# Side-chain changes in a minibinder against a DUF4440 protein

The target is a DUF4440 domain-containing protein from Pseudomonadaceae.

Target sequence: MDTQKLVNEVLAAEEARRRALIDDNAAKVAEVFAQDLVYVHTSGLIHDRDQYLAYARDVVRYLNVEREGLAVRVYGDTAVMTGYQVNTLQKRGEDAVVRGEGFVTQVWVKGAKGWQISSFHGSRLQG

Starting minibinder sequence: PSPAELELLYETIDDFFGFGPADLARFRREFFGASPVDLGDLDALAAALSRFFAEYIRRTGSGAAFGLPPRQHRRLAAQYIDRAERR

Modelled complex:
């Protein structure tokens, strides 16, 4: 198994995350995140897996998730992904839309169910 | 607290969560509008935020997204105070 094949698998997993959020598919979103998830938002809000899934299901609607400059480094069954992200979010039940830009580090772990995110850490670029 | 202080608090809560459910604005006006909490006091504000979110969850049945540990309410309080000092 060469490194490029694993990099492509992680890139495909990230595309699956983007699609699941945009399609508002809670079951597919849940498949992306490991049981030990720590999700750090650019605001400093920290969620575990259940809290993040509830946030994505009940609080915000992801209208778009844009990625630029993705880089993946593979270390056995762990991969580190870095890159820019722009989220377009809508408050559920309202018309308000916000765009938030950050730089994100994601740690992926490959297990029996494929690649899942164990750590998601966003940093705000404005300020 | 003054209307300007309360407005900044509400903006800070919205920024912290990205957005809240539609009834959050009404409930927080009821809670903080009636409260003598000193919004410049970190410990007092953190405690008030903890009580606010606990009561909000109980009344609405809202899920895990708002059930934060105390240190997160303190981080939110600190963000408010930092913003208030910059104005």

Every structure and outcome described here is a computational prediction, and none is a measurement.

## Loop and helix positions near target Gln51 and Lys91

The first step makes the change Gly67Asp in a binder loop. The starting design cannot be placed reliably on the target, so the glycine has no assignable contacts. The variant is predicted to be a far better binder and becomes the baseline. Binder Asp67 forms a backbone hydrogen bond to Gln51, in a target helix. Because the bond uses the main chain, the gain may come from replacing a very flexible glycine with a residue that restricts the shape of the loop.

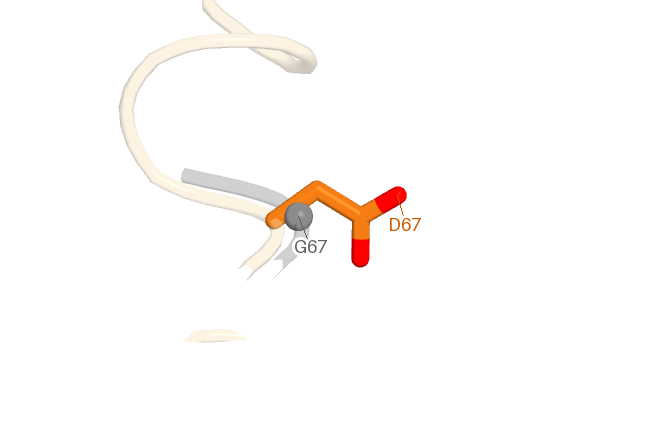
Gly67Asp is shown with the old residue in gray and the new in orange; target residues, blue in close-ups, are too distant to appear here. Only one of the repeated predictions is pictured each time, with dashes for its possible hydrogen bonds; the description keeps to bonds found in a majority of the models.

Leu24Asp alters the binder's second helix, where the leucine only grazes target Lys91. As a result of this change, predicted affinity holds about level, and the baseline keeps Leu24. The aspartate makes similarly slight contact with target Glu94. A position that accepts either a hydrophobic or a charged side chain probably contributes little to the interface.

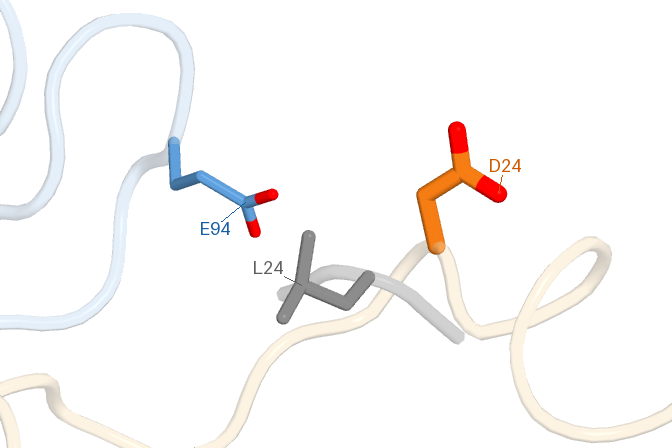
Leu24Asp appears beside target Glu94, with the old binder superimposed on the new pose.

Gly20Val replaces a loop glycine that lies just within reach of target Val98. The bottom line is improved predicted binding, and Val20 joins Asp67 in the baseline. The valine makes a backbone hydrogen bond to Lys91 on a target strand, while neighboring binder Phe19 gains packing against target Leu89 and Gln90. A β-branched residue favors an extended backbone, which may help align this loop with the strand.

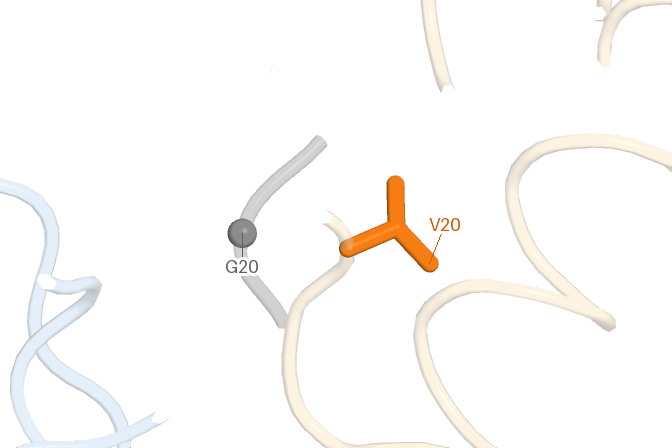
Gly20Val is shown with the old binder overlaid on the new pose and no target residue near enough to draw.

## Nonpolar contacts around target Ala54, Leu45 and Val59

Ala64Leu enlarges a binder loop residue that lightly brushes target Gln51 and Ala54. In the model, the variant behaves as a severely compromised binder, and Ala64 stays. The complex no longer has a dependable arrangement. The likely reason is that the space beside the target helix admits a methyl group but cannot hold a leucine.

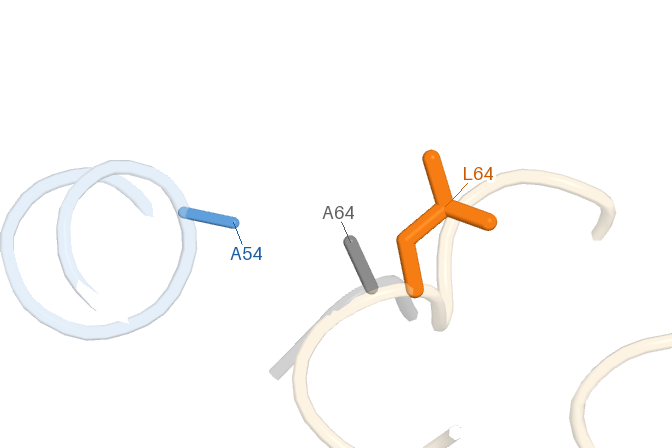
Ala64Leu is drawn near target Ala54, with the variant superimposed on the earlier design's pose.

Phe17Leu falls in the binder's first helix, where the phenylalanine rests against target Leu45 and makes a backbone hydrogen bond to target Tyr55. When binding is computed, the change hurts it greatly, so the baseline retains Phe17. No reliable placement is found for the variant. Leucine is also hydrophobic, which suggests that the size or flat shape of the ring matters here.

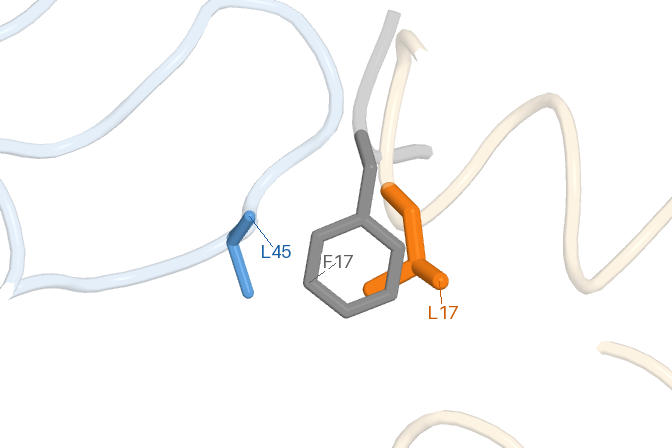
Phe17Leu is shown next to target Leu45.

Phe19Ile changes a loop residue that spreads across target Leu89, Gln90, Lys91, Ala96, Val97 and Val98. The prediction marks this as probably a neutral change, and it is not carried forward. Isoleucine gives up target Ala96 and Val97 and keeps the other partners. The ring's extra reach therefore seems dispensable: a residue can touch a broad surface without all of that contact being useful.

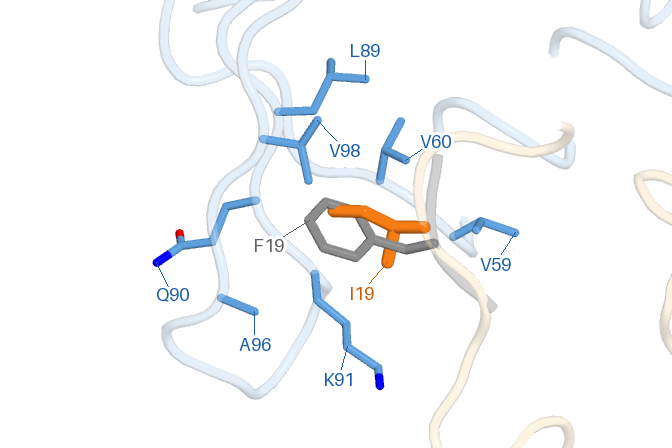
Phe19Ile is shown among target Val59, Val60, Leu89, Gln90, Lys91, Ala96 and Val98.

Phe66Tyr adds a hydroxyl to a binder loop ring that leans on target Val59. As a result, predicted affinity falls steeply, and Phe66 remains in the baseline. Tyrosine still meets Val59, and binder Phe19 even gains contact with target Val60, so the contacts do not explain the loss. One possibility is that the hydroxyl is drawn out of water without finding a hydrogen-bond partner.

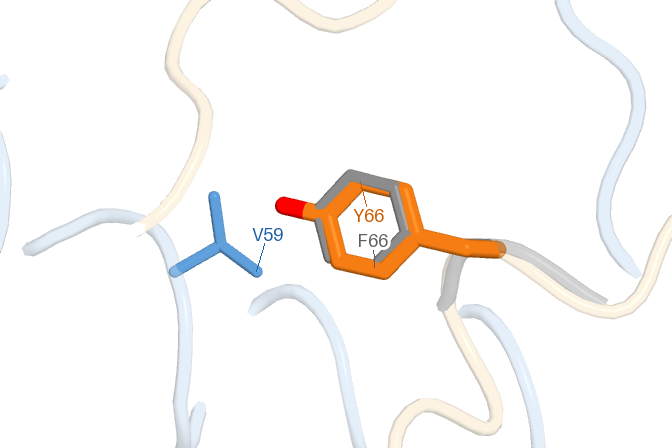
Phe66Tyr appears alongside target Val59.

## The surface at target Ser43 to Leu45 and the strand at Lys91

Asp15Asn/Phe17Leu combines two changes in the first helix. Binder Asp15 has only glancing contact with target Ser43 and Arg124, while Phe17 packs against target Leu45 and bonds through its backbone to target Tyr55. The net prediction is much poorer binding, and neither change is kept. The variant has no trustworthy docked position. Phe17Leu alone does the same and could account for the result, leaving the effect of neutralizing Asp15 unknown.

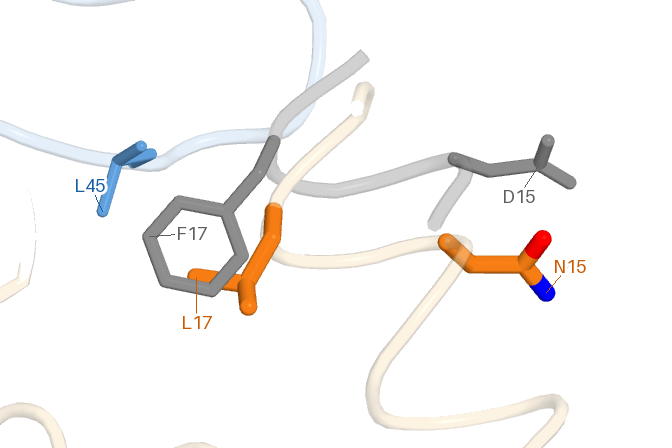
Asp15Asn/Phe17Leu is shown with target Leu45.

Phe19Ala/Arg75Leu acts on two parts of the binder. Phe19 covers target Leu89 to Lys91 and Ala96 to Val98, whereas Arg75, in the fourth helix, scarcely reaches target Gly44. The modelled variant behaves as an improved binder, and both changes enter the baseline.

Ala19 retains packing only with target Lys91. Leu75 settles against target Gly44, and binder Gln72 gains a hydrogen bond to that glycine's backbone as well as packing with target Leu45. Glycine leaves the target's main chain exposed, and a compact nonpolar side chain may cover it better than a long, charged arginine. Neither change is tested alone, however, so the gain belongs to the pair.

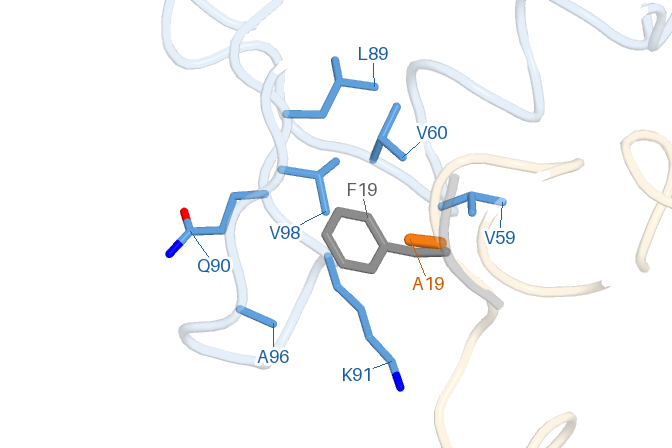
The Phe19Ala change is shown with target Val59, Val60, Leu89, Gln90, Lys91, Ala96 and Val98.

Val20Asp puts a charge on the loop residue whose backbone bonds to target Lys91. Evaluated in the model, the change hurts binding badly, and Val20 is retained. The hydrogen bond disappears and the aspartate only skims Lys91, although binder Ala22 picks up contact with target Glu94. An acid near a lysine does not guarantee a salt bridge. Like glycine, aspartate is probably less suited than valine to holding the backbone in its bonding conformation.

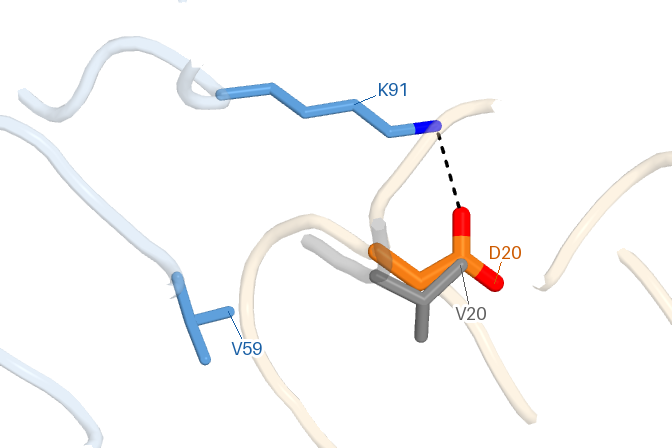
Val20Asp is drawn with target Val59 and Lys91.

Phe66Tyr/Gln79Met changes both the ring that rests on target Val59 and a fourth-helix glutamine that hydrogen-bonds to the backbone of target Ser43. The variant is expected to be a far worse binder, and the baseline stands. Its position on the target becomes uncertain. Methionine cannot reproduce the amide's hydrogen bond, which may add to the damage, but Phe66Tyr is already very costly by itself and the share due to Gln79Met cannot be separated.

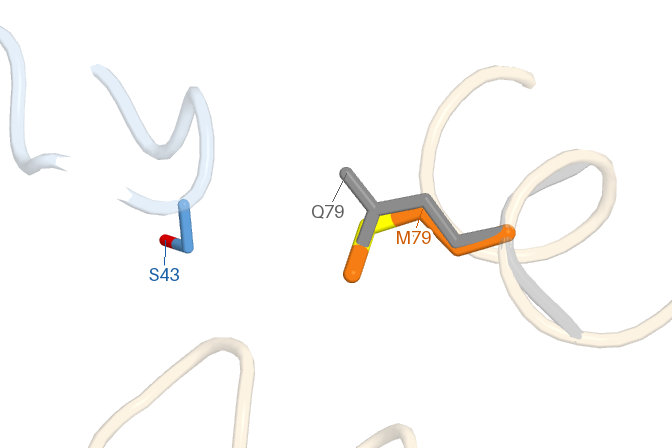
The Gln79Met change appears near target Ser43, with the variant overlaid on the earlier design's pose.

## The binder loop beside target Gln51

Asp67Ser removes the charge from the residue that makes a backbone hydrogen bond to target Gln51. With this change, computed affinity is essentially maintained, and the baseline keeps Asp67. Serine makes the same bond, which suggests that the carboxylate is unnecessary.

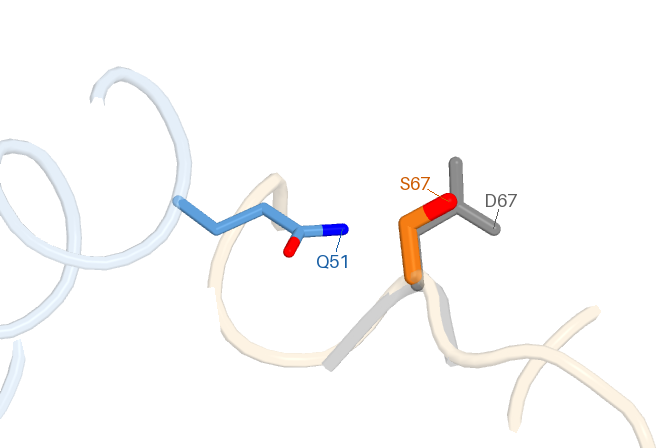
Asp67Ser is shown beside target Gln51.

Asp67Ala trims the same residue, bonded through its main chain to target Gln51, to a methyl side chain. The upshot is that predicted binding is about unaffected, and Asp67 again stays. The backbone bond persists without any polar side chain. Aspartate, serine and alanine perform alike, supporting the inference that the large gain in the first step comes from removing glycine's flexibility.

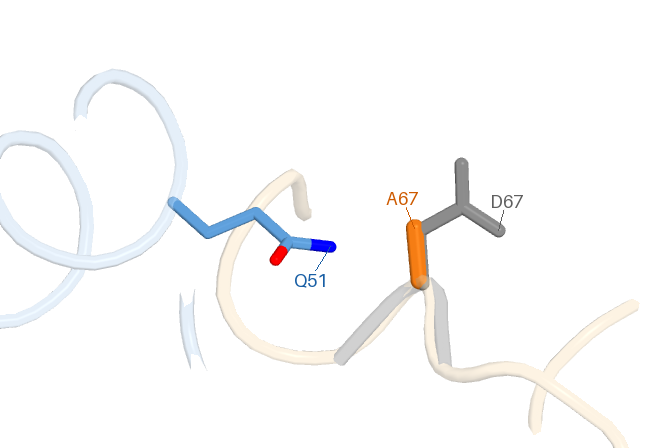
Asp67Ala is shown beside target Gln51.

Thr60Ser/Asp67Ala pairs that change at the Gln51 contact with one in the binder's third helix, where Thr60 has no consistent partner on the target. The variant behaves in the prediction as roughly equivalent to the baseline and is not adopted. Ser60 likewise makes no lasting contact, and Ala67 keeps the backbone bond. The threonine's methyl group appears to matter little for recognition.

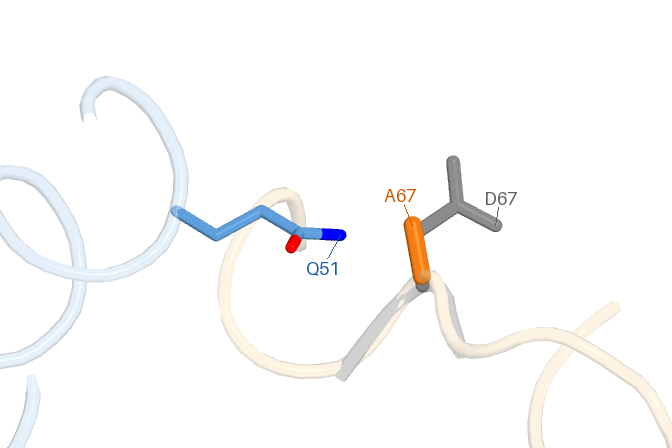
The Asp67Ala change of Thr60Ser/Asp67Ala is drawn with target Gln51.

## The binder's first helix against target Leu45

Phe16Leu replaces a first-helix residue that lies over target Ser43, Gly44 and Leu45 and makes a backbone hydrogen bond to Ser43. When binding is modelled, the change hurts it, and Phe16 is kept. Leucine preserves the bond and the packing with Ser43 and Leu45 but loses Gly44.

The effect also spreads. Binder Gln72 loses its bond to target Gly44 and its packing with target Leu45, and binder Leu75 no longer packs against Gly44, while binder Ala65 gains contact with target Ala54. The ring may thus help seat the binder's fourth helix in addition to making its own contacts.

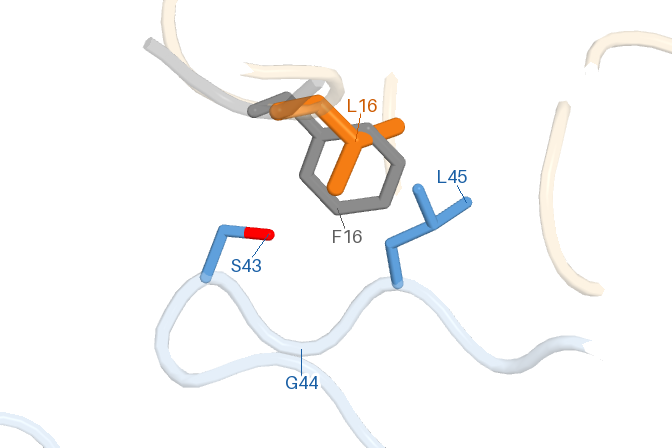
Phe16Leu is shown with target Ser43, Gly44 and Leu45.

Phe17Leu is now made on the baseline that carries Ala19 and Leu75, where Phe17 still contacts target Leu45 and bonds through its backbone to target Tyr55. The prediction again points to a far worse binder, and the change is dropped. This time the variant can be placed, and leucine keeps both interactions, so the contacts alone do not account for the loss. The smaller side chain plausibly fills the space less well or gives less support to the binder's own fold.

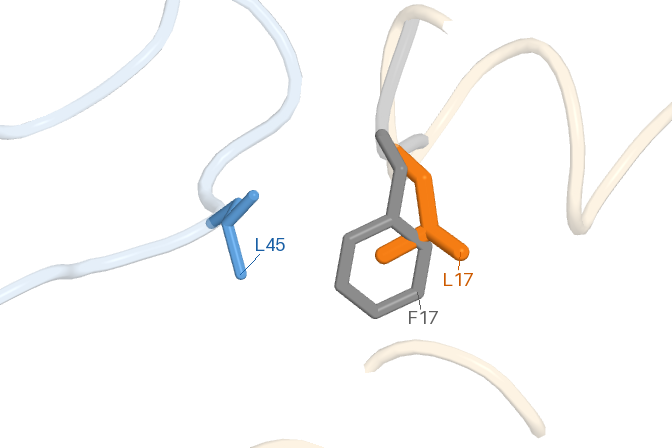
Phe17Leu appears with target Leu45.

## The interface as a whole

The best design in the series is Phe19Ala/Gly20Val/Gly67Asp/Arg75Leu. It has a confidently modelled interface and is predicted to bind far better than the starting design.

Final sequence: PSPAELELLYETIDDFFGAVPADLARFRREFFGASPVDLGDLDALAAALSRFFAEYIRRTGSGAAFDLPPRQHRLLAAQYIDRAERR

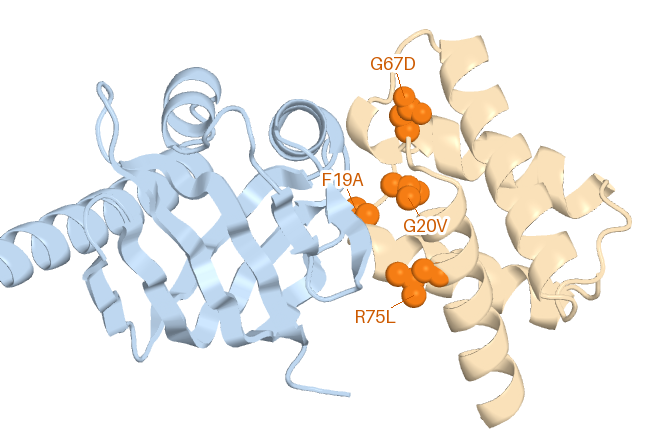
The whole final complex is shown with the target in pale blue, the binder in pale orange and the side chains that differ from the start as orange spheres.

The predictions favor a binder that covers target Ser43 to Ile46 with nonpolar side chains while hydrogen-bonding to the backbone there. Binder Phe16, Phe17, Leu68 and Leu75 supply packing. The amide of binder Gln72 bonds to the backbone of target Gly44 and Ile46, and that of Gln79 to the backbone of target Ser43, though neither glutamine is tested alone. Phenylalanine is preferred over leucine at binder positions 16 and especially 17, and over tyrosine at position 66, against target Val59. Leu75 is supported only in combination with Ala19.

In the binder's loops, the predictions favor residues that appear to steady main-chain hydrogen bonds. Valine suits position 20, opposite target Lys91, and aspartate, serine or alanine suits position 67, opposite target Gln51. Binder Ala65 adds a backbone bond to target His47 and packs against target Tyr55. The choices to avoid are glycine at binder position 20 or 67, aspartate at 20, and a side chain as bulky as leucine at 64. Binder positions 19, 24 and 60 tolerate the replacements tried and seem to offer room for variation.